Nanobody substitutions at an interface with the ATP synthase epsilon chain

The target is the ATP synthase epsilon chain: MNKIIRVKIVTPTSIVFDQEAQEVTMHGELGEFGVLPGHELLISSLKAGLTKITVGNSVLKYFVYSGLAEVTKTNVNIVTEFAVDTNNLQTHEIAEKIVLLKKEISEEKGETKNDIIKLDIARYESLLACFE

The starting nanobody, numbered sequentially along its chain, is: QLQLQESGPGLVKPSETLSLTCTVSGGSISSGVHWWGWIRQPPGKGLEWIGDIYVSGVASYNPSLENRVTISVDTSKNQFSLKLSSVTAADTAVYYCARDPWSYSDFNELLVRGQGTLVTVSS

A model of the two together, with the target as the first chain:
Amino acid sequence: MNKIIRVKIVTPTSIVFDQEAQEVTMHGELGEFGVLPGHELLISSLKAGLTKITVGNSVLKYFVYSGLAEVTKTNVNIVTEFAVDTNNLQTHEIAEKIVLLKKEISEEKGETKNDIIKLDIARYESLLACFE
Amino acid sequence: QLQLQESGPGLVKPSETLSLTCTVSGGSISSGVHWWGWIRQPPGKGLEWIGDIYVSGVASYNPSLENRVTISVDTSKNQFSLKLSSVTAADTAVYYCARDPWSYSDFNELLVRGQGTLVTVSS
Repeated sequence: MNKIIRVKIVTPTSIVFDQEAQEVTMHGELGEFGVLPGHELLISSLKAGLTKITVGNSVLKYFVYSGLAEVTKTNVNIVTEFAVDTNNLQTHEIAEKIVLLKKEISEEKGETKNDIIKLDIARYESLLACFE
Repeated sequence: QLQLQESGPGLVKPSETLSLTCTVSGGSISSGVHWWGWIRQPPGKGLEWIGDIYVSGVASYNPSLENRVTISVDTSKNQFSLKLSSVTAADTAVYYCARDPWSYSDFNELLVRGQGTLVTVSS
């Protein structure tokens, strides 16, 4: 019987990932770390990077900008405000989103909405950096 | 040390195209995630963001100029360029090439840029 962990990635608006997996690699405050079934209890803050999840013979990749990972022997729960499925994503699509956001901010006059758009630009720029 | 240097004609006739090249040295234009672009300062006025380009060729432009502006990148020469068509006297300014001019235009000390080149539009 292969050992498994349940990996969940949750945003305020959706469950982005919820599957059984063999391994997950994440980016913590102190560096990149991997979790296998039976891992010690851990709560870690996450930095921007690709979360890599091994499911069978495949490695699935999800960008996480920030958040928390709660690790138990059988579960990894990732809670974040921004996560993107990158498995079929191309860099030109990310760059085009950034261009649209730049246009949106140049047309927006409210400071609070400008700050939200600036945060989204930073998130997509950080995502683009993962494809180098 | 990363360095940016503008080159091109300092005098352009009205209705013609302003053309500038920025040569990047001390680092690769393809390295990292950066937007390469242009800002300008007309005499007695503040800085104006013109536009920038990501190495893939995806560009963003100031809406007030987008009908007349083209920014291009040539990674083999480690250069990027500006073309501004149909110029008038209002386009007379000091032109700067810069790294990430959108992100750092509010923090002039942190902006990685060239020394600037004056382009005069005159008969």

All structures and binding effects here are predictions, and experiments might show something different.

The first candidate carries W35F and V58H. Binder Trp35 in CDR1 rests against target Ala95, Ile98 and Val99, while Val58 in CDR2 touches target Ala95 and Glu96. The pair scores above the start in the prediction and becomes the parent. Phe35 keeps those hydrophobic partners, His58 retains only Glu96, and binder Ser60 loses a hydrogen bond to target Lys102. A smaller ring may suit this helical patch, though either substitution could be responsible.

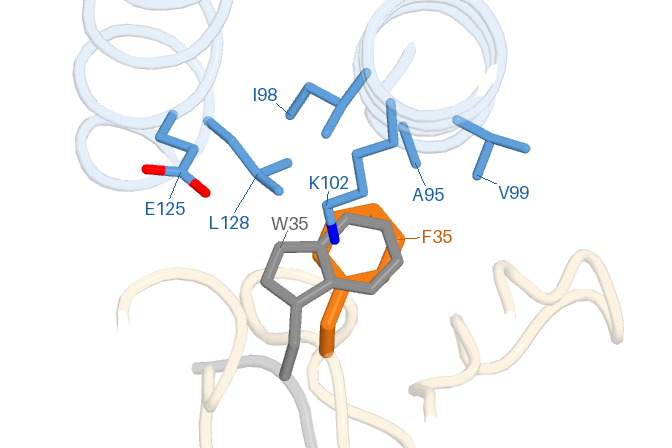
W35F is shown near target Ala95, Ile98 and Val99, with the old side chain gray, the new one orange and target residues blue. In every panel, a dashed line is a polar contact in that particular model; a bond that most other predictions lack is treated as absent in the text.

Next come V33T and S103D. Binder Val33 contacts target Phe131 and Glu132, and Ser103 in CDR3 has no steady partner. Predicted affinity increases, so both are carried forward. Thr33 keeps the same neighbors, Asp103 grazes target Lys118, and binder Phe35 gains target Leu128. A hydroxyl may suit the polar end of the target chain, and an acid may be attracted to the lysine.

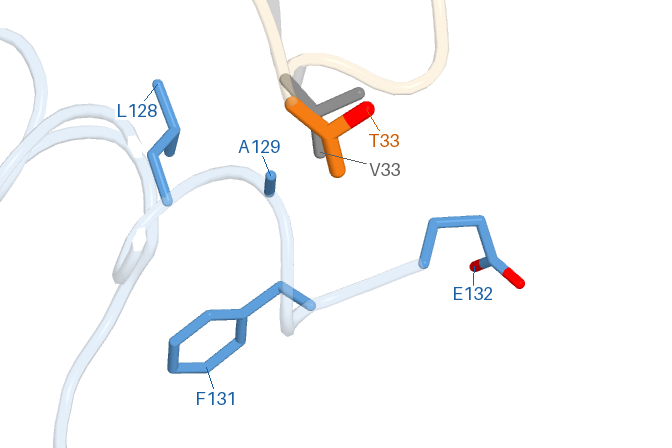
V33T is shown beside target Phe131 and Glu132.

Another candidate pairs T33V with S60V. In the parent, Thr33 meets target Phe131 and Glu132, and Ser60 lies against target Lys102. The predicted effect is strongly negative, and the parent stays. Val33 adds target Leu128 and Val60 adds target Val99, so extra hydrophobic contact is not enough. Losing a small polar group beside the charged lysine may be part of the cost.

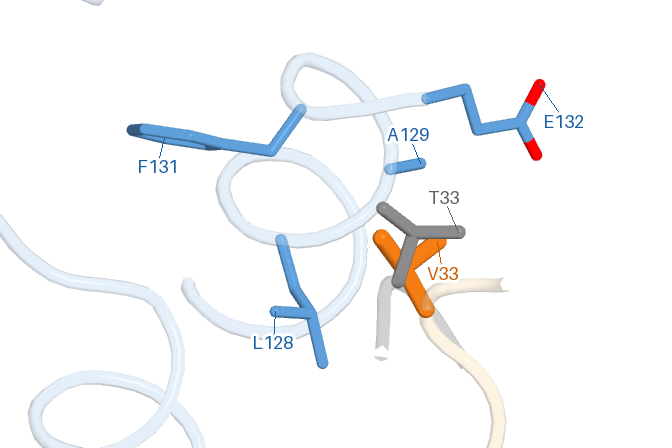
T33V appears with target Leu128, Phe131 and Glu132.

D52E and D103S alter binder Asp52, which forms a salt bridge with target Lys102, and binder Asp103, at the edge of target Lys118. This candidate comes out behind in the prediction. Glu52 keeps the bridge but sits near target Glu125, to which Ser103 now hydrogen bonds. The longer acid plausibly brings charge repulsion, though the loss of Asp103 could also matter.

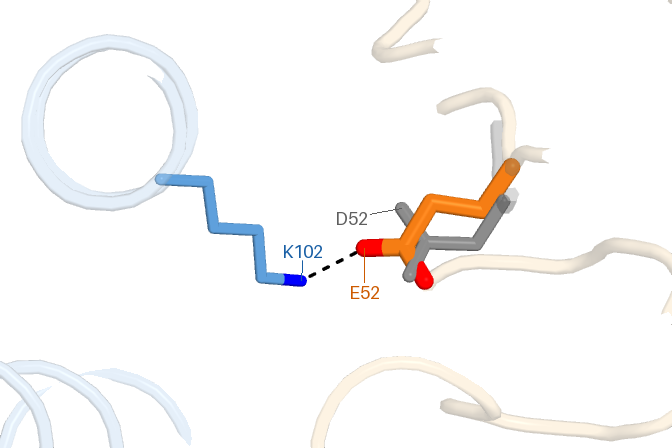
D52E is shown with target Lys102.

T33S and H34A shorten two CDR1 side chains: Thr33, against target Phe131 and Glu132, and His34, which only brushes target Leu128 and Ala129. Predicted affinity decreases. Ser33 hydrogen bonds to Glu132 but loses Phe131, while Ala34 scarcely reaches Leu128. Threonine's methyl group may provide useful packing that serine cannot.

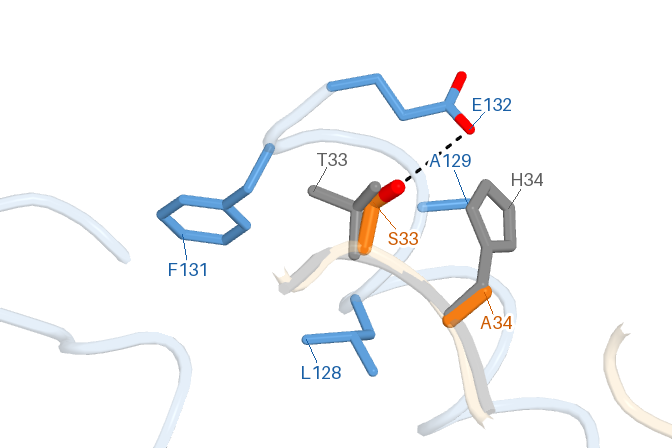
T33S and H34A appear beside target Leu128, Ala129, Phe131 and Glu132.

G32Y and W102Y introduce two tyrosines. Binder Gly32 lightly touches target Thr91 and Leu128, whereas binder Trp102 spreads across target Lys102, Ile105, Lys118 and Ile121. The pair is predicted to be very harmful. The nanobody docks differently, with Tyr102 on target Lys109 and Lys113 and Tyr32 grazing target Lys97. The broad indole may anchor the parent's pose, or position 32 may lack room for a ring.

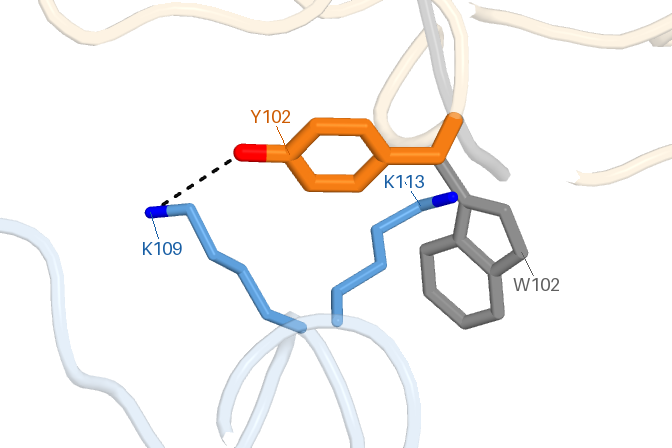
W102Y is shown with target Lys109 and Lys113, with the parent overlaid on the new pose.

With F35N and D103L, the binder gives up Phe35, nestled among target Ala95, Ile98, Val99 and Leu128, and Asp103, just within reach of target Lys118. The modelled complex scores far below the parent. In a different pose, Asn35 hydrogen bonds to target Glu125 and Leu103 leans on Lys118. A small amide is probably a poor cover for the hydrophobic patch.

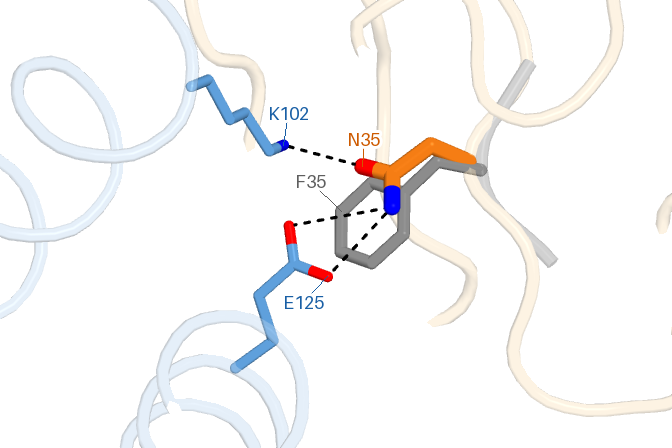
F35N appears near target Lys102 and Glu125, with the parent superimposed on the new pose.

T33V and F35Y are then combined. The parent's Thr33 contacts target Phe131 and Glu132, and its Phe35 covers the patch around target Ile98. Predicted affinity decreases sharply. No reliable pose emerges, so contacts cannot explain the result. One possibility is that tyrosine's hydroxyl is costly to bury among nonpolar side chains.

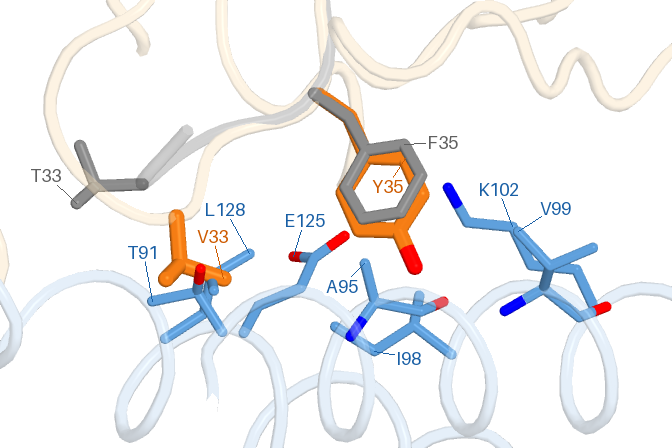
F35Y and T33V are laid onto the parent's pose near target Ala95, Ile98, Val99 and Leu128.

The next candidate joins T33V to D103R, replacing the threonine beside target Phe131 and Glu132 and the aspartate that skims target Lys118. The pair is predicted to be harmless, about level with the parent, which is retained. Val33 adds target Leu128, and salt bridges link Arg103 to target Glu125 and binder Glu66 to target Lys103. Binder Phe35 loses Leu128, however, so gains and losses may cancel.

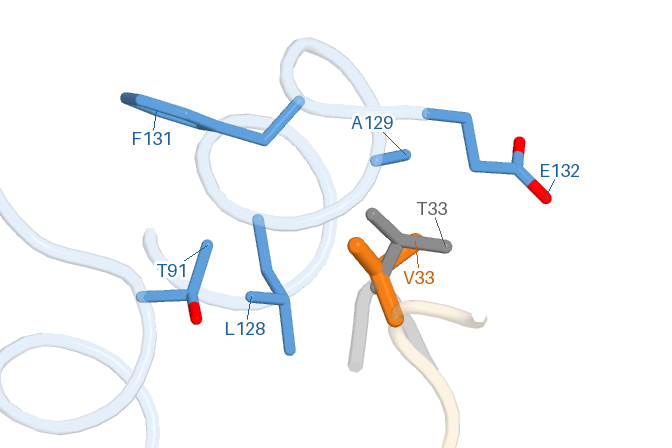
T33V is shown among target Leu128, Ala129, Phe131 and Glu132.

W102D and D103Y both fall in CDR3, where Trp102 covers target Lys102, Ile105, Lys118 and Ile121, and Asp103 makes marginal contact with Lys118. The candidate comes out far behind in the prediction. The pose shifts, with Tyr103 on Lys118 and Ile121 and Asp102 close to target Glu125. Exchanging a large nonpolar surface for a repelled charge is the likely problem.

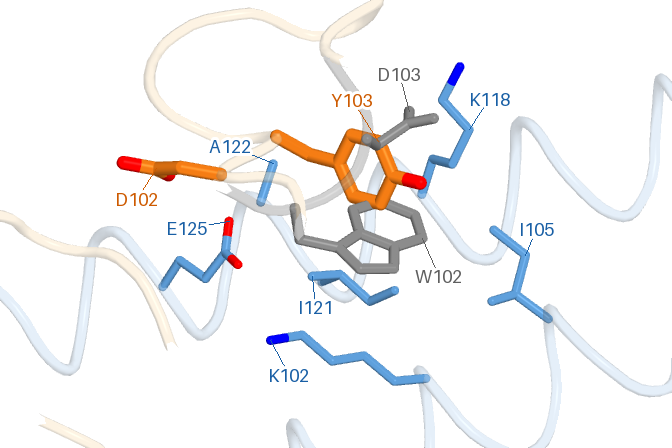
W102D and D103Y appear with target Ile105, Lys118, Ile121 and Glu125.

D52Y and S60D change two binder neighbors of target Lys102: Asp52, its salt bridge partner, and Ser60, which rests against it. The predicted effect is large and negative. The nanobody cannot be placed with confidence, leaving no contacts to interpret. An acid at position 60 may be unable to stand in for Asp52, or the tyrosine may crowd the site.

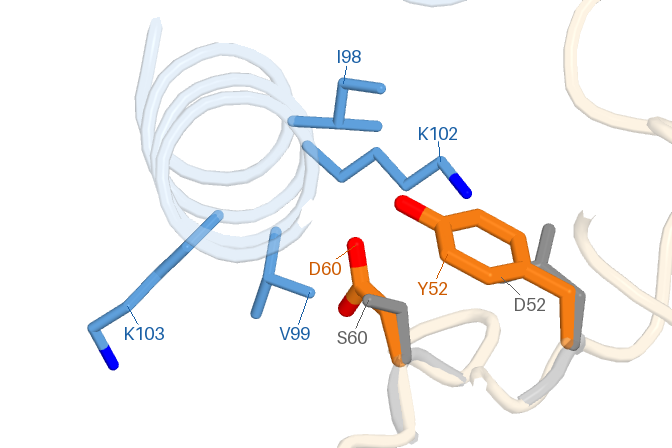
D52Y and S60D are overlaid on the parent's pose beside target Val99, Lys102 and Lys103.

D52S comes together with Y54W. Binder Asp52 pairs with target Lys102, while binder Tyr54 hydrogen bonds to target Thr91 and touches target Ala95. This pair scores far below the parent in the prediction. Again there is no dependable pose to inspect, but serine cannot make the salt bridge and tryptophan lacks the hydroxyl, so two polar anchors may be lost at once.

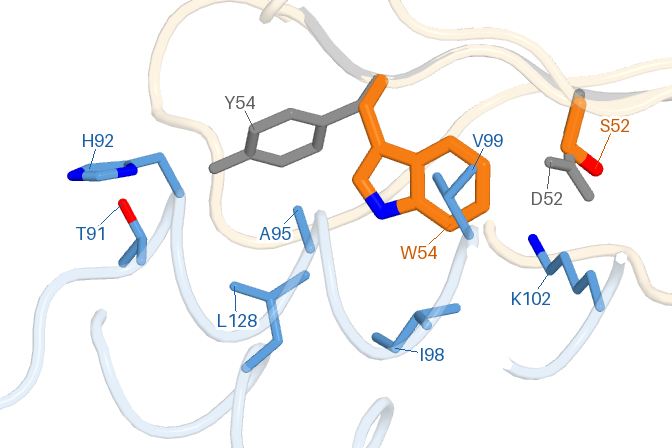
Y54W and D52S are placed on the parent's pose near target Thr91, Ala95 and Lys102.

H58L and D103Y replace binder His58, which contacts target Glu96, and binder Asp103, which brushes target Lys118. The combination is predicted to be helpful and becomes the parent. Leu58 spans target Ala95, Glu96 and Val99, Tyr103 settles against Lys118, and binder Tyr54 gains target Leu128. Leucine probably suits the nonpolar helix face, and a ring can lie along lysine's carbon chain. Since D103Y is tolerated here, W102D looks the likelier cause of the earlier loss.

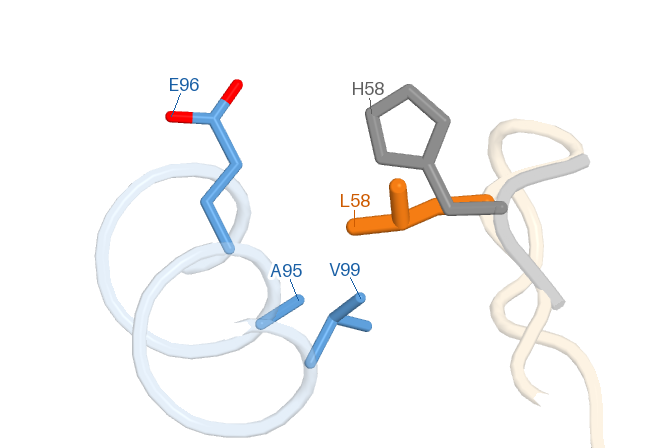
H58L is shown against target Ala95, Glu96 and Val99.

G32F and H34F put two phenyl rings into CDR1. In this parent, Gly32 skims target Thr91 and Leu128, while His34 touches target Ala129 and hydrogen bonds to target Glu132. Predicted affinity decreases greatly. Phe32 meets Thr91, but Phe34 finds no lasting partner. The lost histidine contacts may contribute, as may the loss of glycine's backbone freedom.

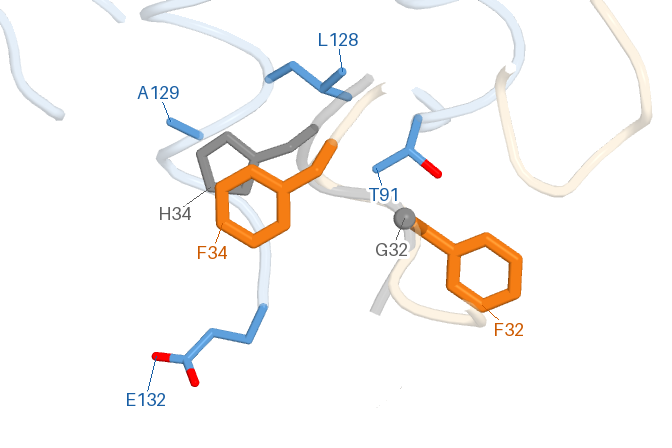
G32F and H34F appear with target Thr91, Leu128, Ala129 and Glu132.

H34I and Y103Q remove the histidine that engages target Ala129 and Glu132 and the tyrosine lying on target Lys118. The predicted effect is negative. Ile34 makes no steady contact, and Gln103 touches target Glu125 instead of the lysine. Isoleucine cannot supply histidine's hydrogen bond, which may account for part of the decline.

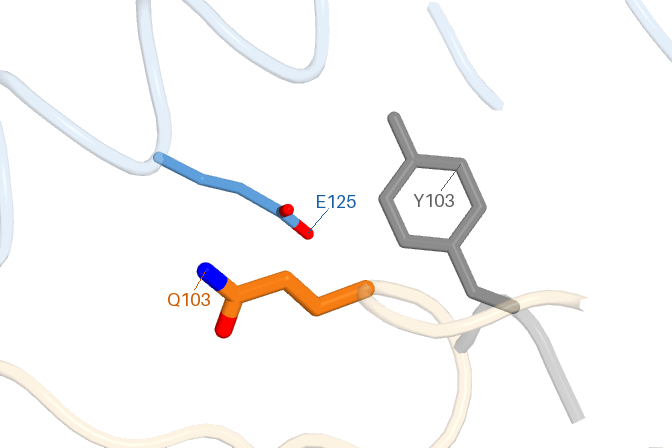
Y103Q is shown beside target Glu125, with the parent overlaid on the new pose.

F35L and L58Y act on binder residues that share target Ala95 and Val99, with Phe35 also reaching target Ile98 and Leu128, and Leu58 target Glu96. The candidate comes out well behind in the prediction, by a large margin. In an altered pose, Leu35 keeps only Ala95 and Ile98, and Tyr58 sits on target Val99 and Lys103. Leucine may underfill one site while tyrosine overfills the other.

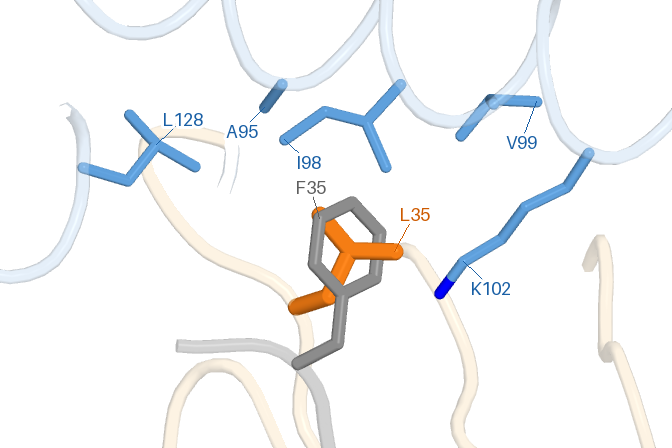
F35L appears among target Ala95, Ile98, Val99 and Leu128.

The best design of the series carries V33T, W35F, V58L and S103Y. It scores far above the start in the prediction, with a confidently modelled interface. Its sequence is: QLQLQESGPGLVKPSETLSLTCTVSGGSISSGTHFWGWIRQPPGKGLEWIGDIYVSGLASYNPSLENRVTISVDTSKNQFSLKLSSVTAADTAVYYCARDPWYYSDFNELLVRGQGTLVTVSS

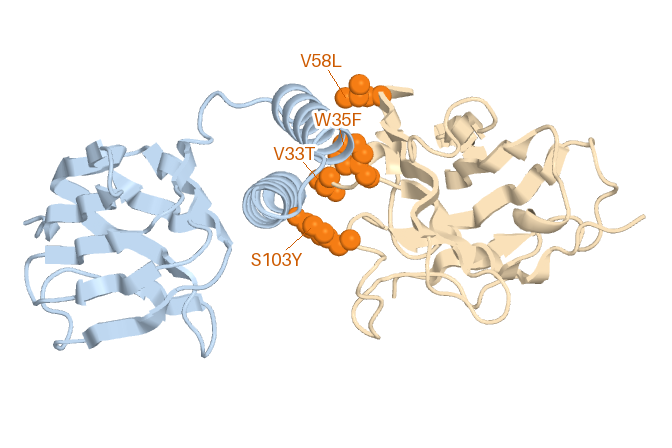
The whole final complex shows the target in pale blue and the binder in pale orange, with side chains that differ from the start as orange spheres.

Because substitutions come in pairs, the preferences of single positions are inferences. The predictions favor a hydrophobic center, with phenylalanine at binder position 35 over target Ala95, Ile98, Val99 and Leu128, and leucine at 58 alongside it. They also favor tryptophan at binder position 102, spanning target Lys102, Ile105, Lys118 and Ile121. Binder position 103 appears more permissive: tyrosine lies on target Lys118 in the best design, but aspartate and arginine also occur in candidates that hold their own.

Around that center, the predictions favor specific polar partners: binder Asp52 for target Lys102, binder Tyr54 for target Thr91, and binder Thr33 and His34 near target Glu132. They favor keeping the binder's Gly32 and Ser60 small. On the binder, they argue against rings at 32, nonpolar replacements at 34, polar or smaller side chains at 35, lengthening or neutralizing the acid at 52, and giving up the indole at 102, and they suggest caution with any new negative charge near target Glu125.